# Substitutions in a nanobody against a Christensenella WYL domain-containing protein

The target is a WYL domain-containing protein from Christensenella, possibly a single domain of it, and the binder is a nanobody (VHH). Every structure and binding outcome here is computed, and none is measured.

Target sequence: MDIIDRTLAFAKREDRPVIVVYQGKKGISQRRVYVRGIAGDKITVYCTQKKAIRVFDRAGVLSAMLADE

Starting design: QVQLQESGGGLVQAGGSLKLSCTASGLTSNNYALGWFRQIARKKREFVASIILSDGSTNYLDSVKGRFIISRDDAKNTLYLQMNSLKPEDTAVYYCAAGLRDDDDPDIYEYHYWGQGTQVTVSS

In silico complex, binder last:
């Protein structure tokens, strides 16, 4: 399990915010989110400000880092 | 318009240090993240470090944490990356980038502005 997968799993388990750097269709974004699900090639996150669930392709996650609370 | 220019790349022995600079112009507010990315040919661009201008918070790729230090000199509009204890695995083209904060979600920064890149080569 690589370091990104370990970080996402830890953040989900501990309910810690994570900074995700994501390569999407529009380009690279940096996002502060909570991890709600990890299932195969998909990561489900919660966006606090939008109060919305978002699904990311794991392959698009370039980096994941625990955020300070 | 935001413009970014990197400098400070070069060849260095493993265990050595380099300091990268990025001169940023056109930043008209604190609504940006400034970041360093790196890329090896034919691979995806990898995030290295960022600093949020509004609150000074920093984020680091786990493999560089404790070795690399991102900082900014507001008076000179310059972003720095101090790279210590360099390893051959750090060899890459390093890019400076600026991400504009999303209008609707302050937790999101979109990296639309990129420098030309500077080569860092770490020999064993």
């Amino acid at each position: 399990m690589d370091i990104i997968d370990r970080t996402l799993a830890f953040a989900k388990r501990e309910d810690r915010p994570v900074i995700v750097v994501y390569q999407g269709k529009k380009g690279i974004s940096q996002r502060r989110v909570y991890v709600r699900g990890i299932a195969g090639d998909k990561i489900t996150v919660y966006c606090t400000q939008k109060k919305a669930i978002r699904v990311f392709d794991r392959a698009g996650v370039l980096s994941a880092m625990l955020a300070d609370e | 318009q935001v413009q970014l220019q990197e400098s400070g790349g070069g060849l260095v022995q493993a265990g050595g240090s380099l300091k990268l600079s990025c001169t940023a112009s056109g930043l008209t507010s604190n609504n940006y993240a400034l970041g360093w990315f790196r890329q090896i040919a034919r691979k995806k661009r990898e995030f290295v470090a960022s600093i949020i201008l509004s609150d000074g918070s920093t984020n680091y790729l786990d493999s560089v944490k404790g070795r690399f230090i991102i900082s900014r000199d507001d008076a000179k509009n310059t972003l720095y990356l101090q790279m210590n204890s360099l390893k051959p695995e750090d060899t890459a083209v390093y890019y400076c980038a600026a991400g504009l904060r999303d209008d609707d979600d302050p937790d999101i920064y979109e990296y639309h502005y990129w420098g030309q890149g500077t080569q860092v080569t770490v020999s064993s």

Residues are numbered sequentially along each chain, not by an antibody scheme.

The starting design lays its CDR3 loop along a target strand. Binder D107, Y109 and Y111 make backbone-to-backbone hydrogen bonds with target R32, Q30 and I28, respectively. Nearby, binder D104 forms a salt bridge with target K50, while binder D105, P106 and I108 rest against target K50, Q49 and R31 in turn. From CDR2, S50 hydrogen-bonds to target Q30, and N59 touches target I19.

The binder's framework covers a largely hydrophobic surface. Its F37, F47 and W114 together contact target V21, I28, S63 and M65, its K44 reaches target A59 and L62, and its D62 meets target I3.

Each trial makes one or more substitutions in the best design so far, called the reference, and is compared with it.

Trial 1. Bearing the D105R/Y109F substitutions, the binder is predicted to bind the target less strongly. Binder F109 keeps the backbone bond to target Q30. Binder R105 still lies against target K50, but brings a positive charge close to target R31 and R54. Repulsion is a plausible cause, although this trial does not separate the substitutions. The starting design remains the reference.

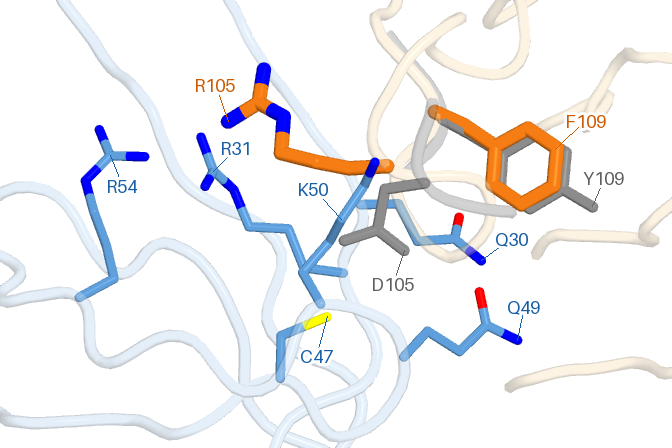
D105R/Y109F with target Q30, R31, C47, Q49, K50 and R54, showing old side chains in gray, new ones in orange and target residues in blue. Each close-up shows one of several predicted models, with close polar atoms joined by dashes; some don't hold up in repeat predictions, and the text doesn't count them.

Trial 2. Of the two, the reference and the D55S/D103E variant, the better predicted binder is the variant. Neither binder position, 55 in CDR2 or 103 in CDR3, makes a stable target contact before or after, so the contacts do not explain the gain. Both substitutions are carried forward in the new reference.

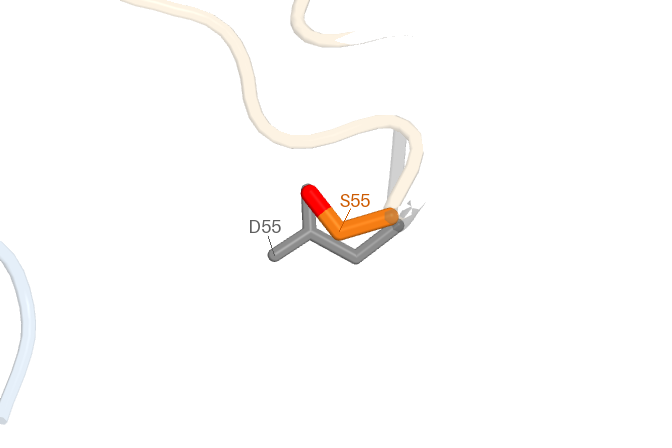
D55S, with no target residue near enough to be drawn.

Trial 3. In the predictions, I52F appears to compromise binding severely. Isoleucine and phenylalanine at this CDR2 position both only graze target Q30, but binder N59 loses its contact with target I19. The larger, rigid ring may disturb the way CDR2 settles against the target.

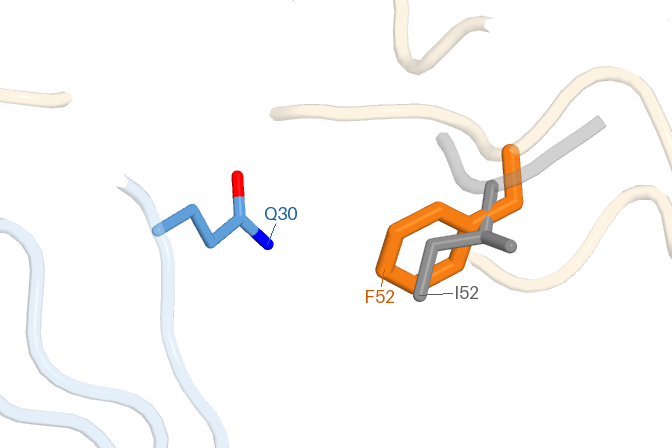
I52F beside target Q30.

Trial 4. Bearing the Y111R substitution, the binder is expected to bind far less strongly. Besides its backbone bond to target I28, binder Y111 lies against I28 and Q30 and hydrogen-bonds to the latter. With arginine, the binder cannot be placed reliably. A flexible, charged chain is probably a poor replacement for a flat ring beside the target's hydrophobic I28.

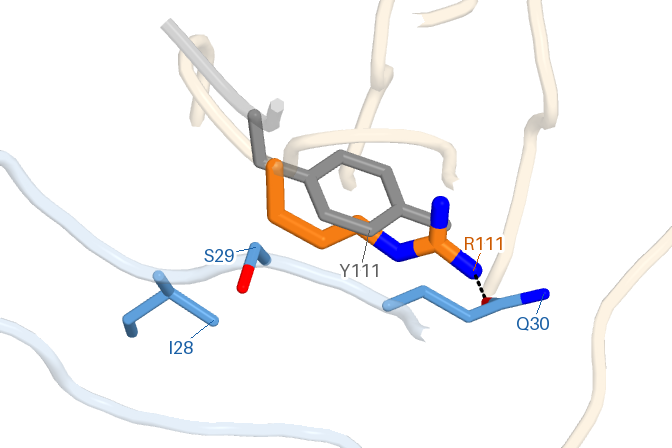
Y111R with target I28, S29 and Q30.

Trial 5. Between the reference and the Y111H variant, the better predicted binder is the reference, by a wide margin. No dependable binding geometry emerges. Histidine keeps a ring, but a smaller, more polar one, which may be unable to span target I28 and Q30 as tyrosine does.

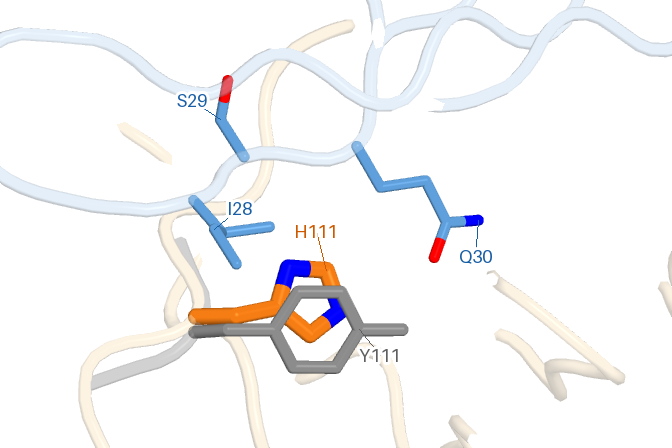
Y111H with target I28, S29 and Q30.

Trial 6. As modelled, D105P/Y111N appears to weaken binding greatly. The binder's placement becomes uncertain, so no new contacts can be read. Proline removes a negative charge beside target K50 and constrains the CDR3 backbone, while asparagine removes the ring that covers target I28 and Q30. The earlier results at binder position 111 suggest that Y111N could be enough to cause the loss.

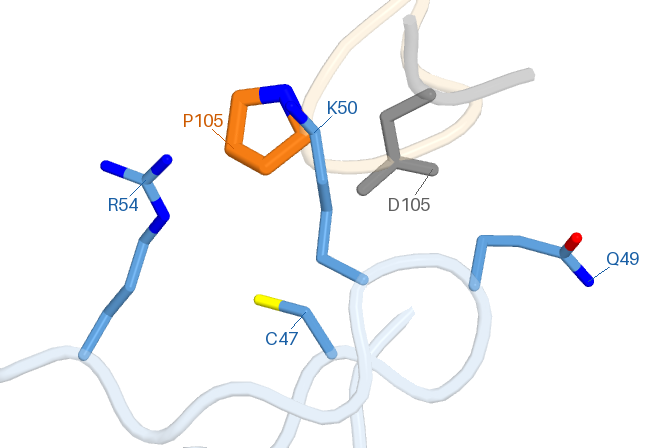
D105P, with the variant laid onto the earlier design's pose, near target C47, Q49, K50 and R54.

Trial 7. With S50F, the binder is predicted to bind much less strongly. The small CDR2 serine hydrogen-bonds to target Q30, and the variant has no convincing docked arrangement. Phenylalanine lacks the hydroxyl and needs much more room, so the lost bond, crowding or both may be responsible.

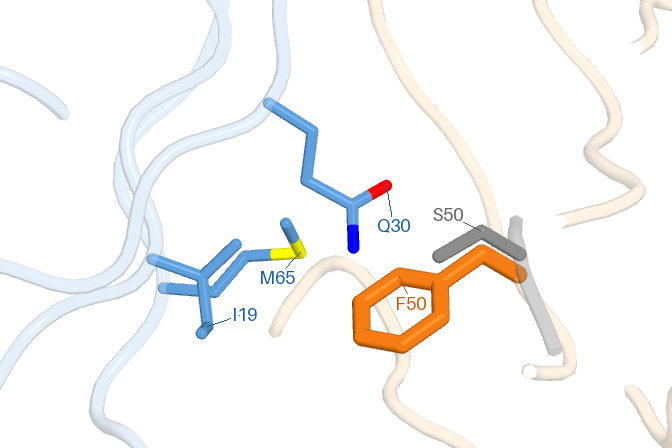
S50F with target I19, Q30 and M65.

Trial 8. Of the reference and the Y109T/E110Y variant, the predictions strongly prefer the reference. Binder T109 retains the backbone bond to target Q30. Binder E110 only brushes target I28, S29 and R31, whereas Y110 sits against target K26 and S29. These contacts do not explain the loss. One possibility is that the ring at 109 helps hold CDR3 in shape.

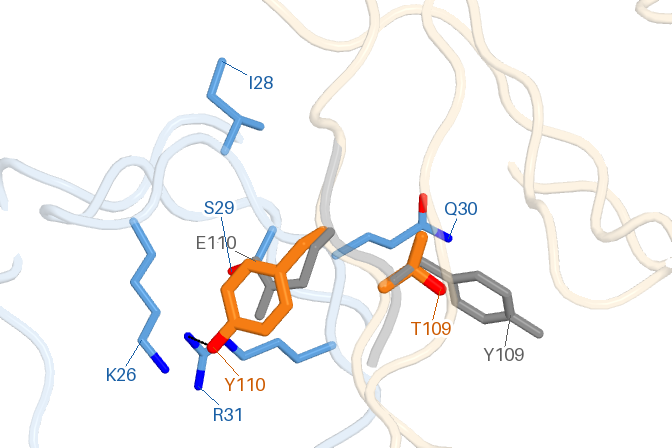
Y109T/E110Y with target K26, I28, S29, Q30 and R31.

Trial 9. By computation, Y111W appears to compromise binding badly. Tyrosine's contacts with target I28 and Q30 give way to a complex too uncertain to interpret. Since a larger ring fares poorly, as the smaller one does, the site seems to need tyrosine's particular shape and hydrogen bonding.

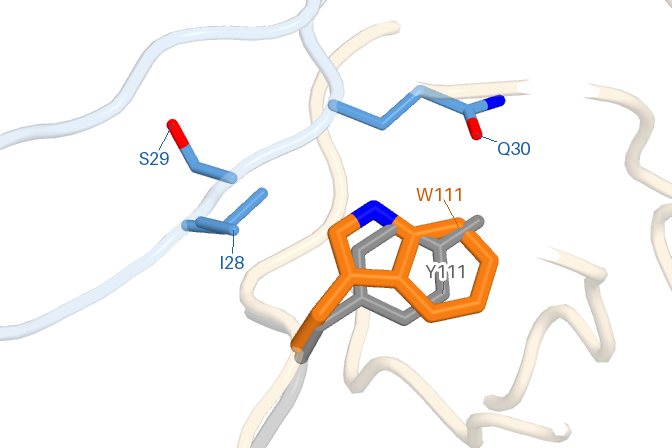
Y111W, with the variant superposed on the earlier design's pose, beside target I28, S29 and Q30.

Trial 10. Bearing the I108G substitution, the binder is predicted to bind more strongly. Binder I108 leans on target R31, while glycine only skims Q30 and R31. Elsewhere in CDR3, D102 gains a salt bridge with target R31, and D105 gains salt bridges with target R31 and R54. Removing the hydrophobic side chain probably gives the acidic loop the room or flexibility to reach these arginines. I108G joins D55S/D103E in the reference.

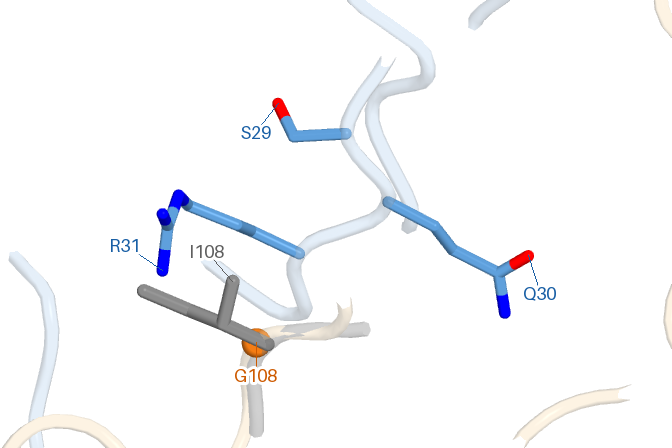
I108G with target S29, Q30 and R31.

Trial 11. Between the new reference and its Y111R variant, the better modelled binder is the reference by far. Arginine again leaves the binder without a reliable placement. The added salt bridges apparently cannot make up for losing tyrosine's fit against target I28 and Q30.

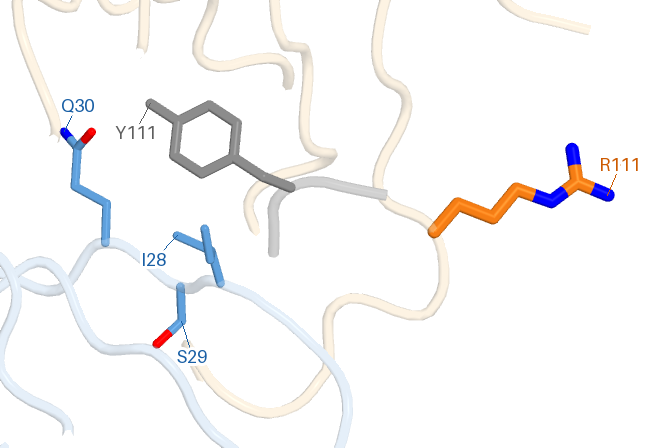
Y111R, with the variant laid onto the earlier design's pose, beside target I28, S29 and Q30.

Trial 12. In the predictions, S50D/I52Y appears to reduce binding sharply. The binder adopts a different pose, and both CDR2 positions leave target Q30. Binder D50 now makes only glancing contact with target V55, and binder Y52 with target K42 and V55. A charge in place of serine and a ring in place of isoleucine could each disrupt the original fit.

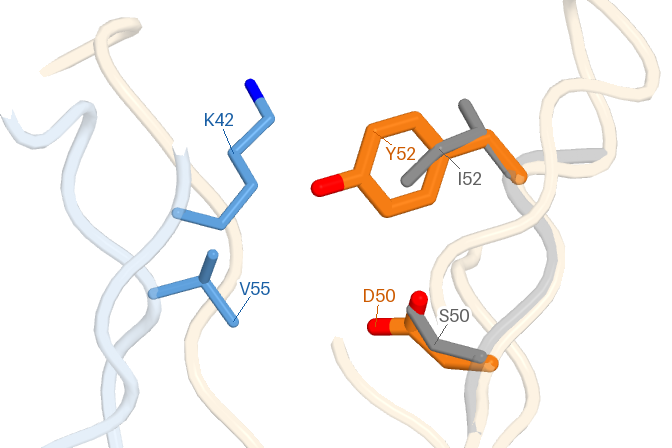
S50D/I52Y, with the old binder laid onto the new pose, near target K42 and V55.

Trial 13. Carrying E110G, the binder is expected to bind with about unchanged strength. In the current reference, binder E110 forms a salt bridge with target R31. Glycine gives this up and only grazes target I28 and S29, and binder N59 loses contact with target M65. The bridge may be dispensable because binder D102 and D105 also pair with that arginine. The reference keeps E110.

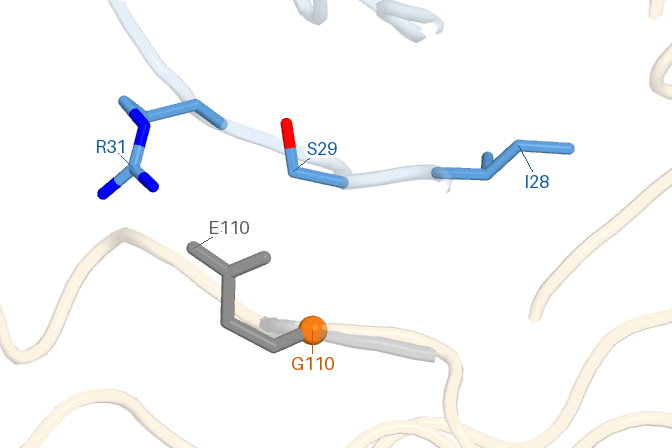
E110G with target I28, S29 and R31.

Trial 14. Of the reference and the N59V/Y109A variant, the reference is much the better predicted binder. Binder V59 still touches target I19 and M65, and binder A109 keeps the backbone bond to target Q30, but other contacts shift. Binder D105 loses its salt bridge with target R31 and its contact with K50, and bonds to the target's R32 backbone. Binder D102 gains a salt bridge with target K50, and binder F47 trades packing against target S63 for a backbone hydrogen bond. This would fit a loop that has lost the support of Y109, though neither substitution is isolated.

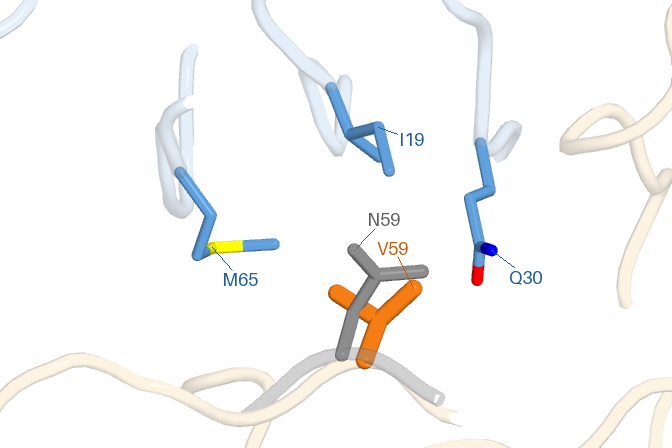
N59V with target I19, Q30 and M65.

Trial 15. As modelled, Y109F appears to be neutral, and it is not carried forward. The backbone bond to target Q30 persists, and the tyrosine hydroxyl seems unnecessary. This points toward D105R as the cause of the loss in trial 1, although the reference has changed since then.

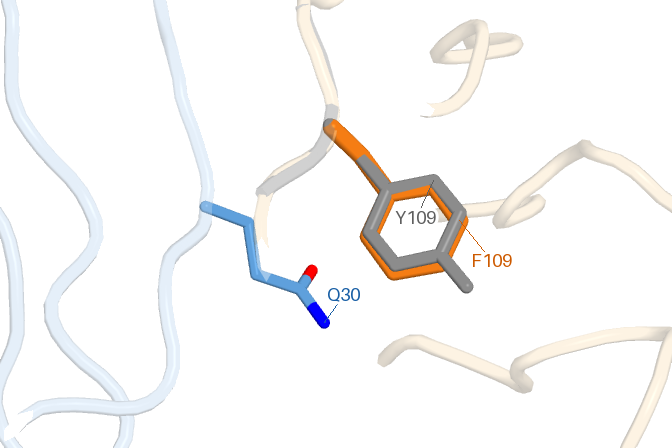
Y109F beside target Q30.

Trial 16. Bearing A33I/H112I, the binder is predicted to bind about as strongly as before. In CDR1, I33 reaches target Q30, where alanine makes no stable contact. In CDR3, I112 gives up histidine's faint contact with target K26, and elsewhere binder N59 loses target I19. These changes may cancel or may each matter little, and the reference stands.

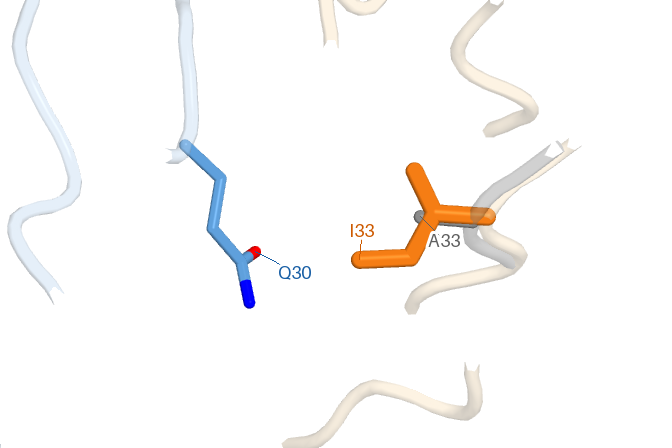
A33I beside target Q30.

Trial 17. Between the reference and the I52L variant, the predictions favor neither, so I52 stays. Leucine, like isoleucine, only brushes target Q30. Set beside I52F, this suggests that the position accepts an aliphatic side chain of similar size more readily than an aromatic ring.

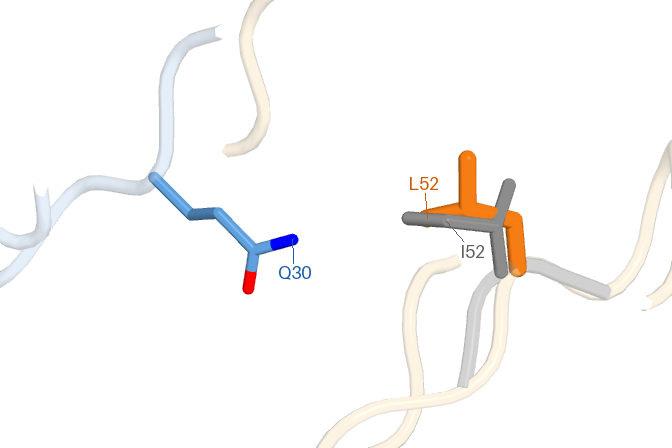
I52L beside target Q30.

Trial 18. By computation, I52V/E110Y appears to be neutral, and the reference is unchanged. Binder V52 stays at the fringe of target Q30. Binder Y110 replaces the salt bridge to target R31 with a hydrogen bond and lies against target K26, S29 and R31. Binder D102 gains a salt bridge with target R54, while binder D104 loses its bridge to target K50. Tolerance of E110Y here makes Y109T the likelier cause of the loss in trial 8, though the backgrounds differ.

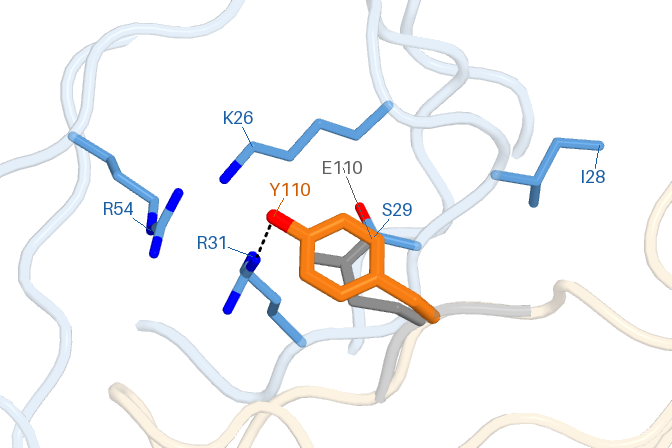
E110Y with target K26, I28, S29, R31 and R54.

Trial 19. With N59V/E110Q, the binder is expected to bind with much the same strength, and neither substitution is kept. Binder V59 preserves the contacts with target I19 and M65, while binder F47 no longer rests on target S63. Binder Q110 leaves the salt bridge with target R31, touches target K26 and hydrogen-bonds to the backbone of K26 and I28. Because N59V is tolerated here, Y109A is the more probable cause of the loss in trial 14.

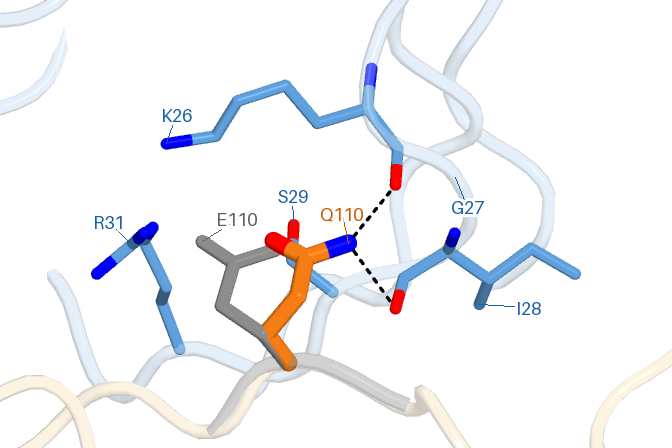
E110Q with target K26, G27, I28, S29 and R31.

The best design overall carries D55S/D103E/I108G. It is predicted to bind far better than the starting design, and its interface is modelled with confidence.

Final design: QVQLQESGGGLVQAGGSLKLSCTASGLTSNNYALGWFRQIARKKREFVASIILSSGSTNYLDSVKGRFIISRDDAKNTLYLQMNSLKPEDTAVYYCAAGLRDEDDPDGYEYHYWGQGTQVTVSS

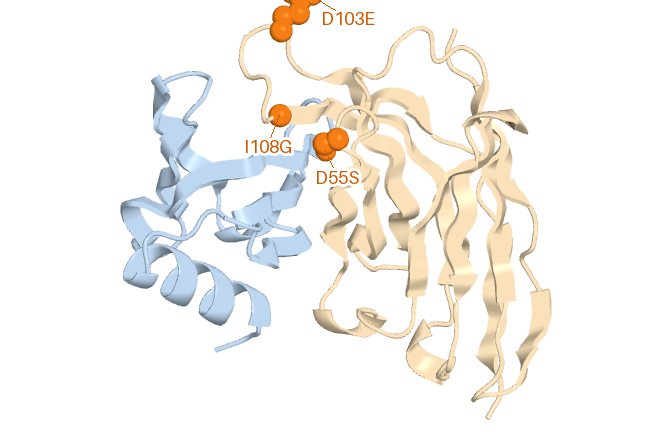
The whole final complex, with the target in pale blue, the binder in pale orange and the side chains that differ from the start as orange spheres.

Against this target, the predictions favor a CDR3 that pairs its backbone with target I28, Q30 and R32, next to framework aromatics (F37, F47 and W114, none varied here) that cover the hydrophobic surface. Binder position 111 favors tyrosine over every replacement tried. Position 109 appears to need an aromatic ring, tyrosine or phenylalanine, even though its stable target contact is through the backbone. In CDR2, the preference is for a small, hydrogen-bonding serine at 50 and an aliphatic residue at 52.

The predictions also favor acidic residues at binder 102, 104 and 105, facing target R31, K50 and R54, with glycine at binder 108 apparently letting them approach. Binder S55 and E103 help as a pair, for reasons the contacts do not show, and positions 33, 59, 110 and 112 accept some changes without predicted gain. The binder changes to avoid are replacing Y111, removing the ring at 109, putting a bulky ring at 50 or 52 and, probably, placing a positive charge at 105 beside the target's arginines.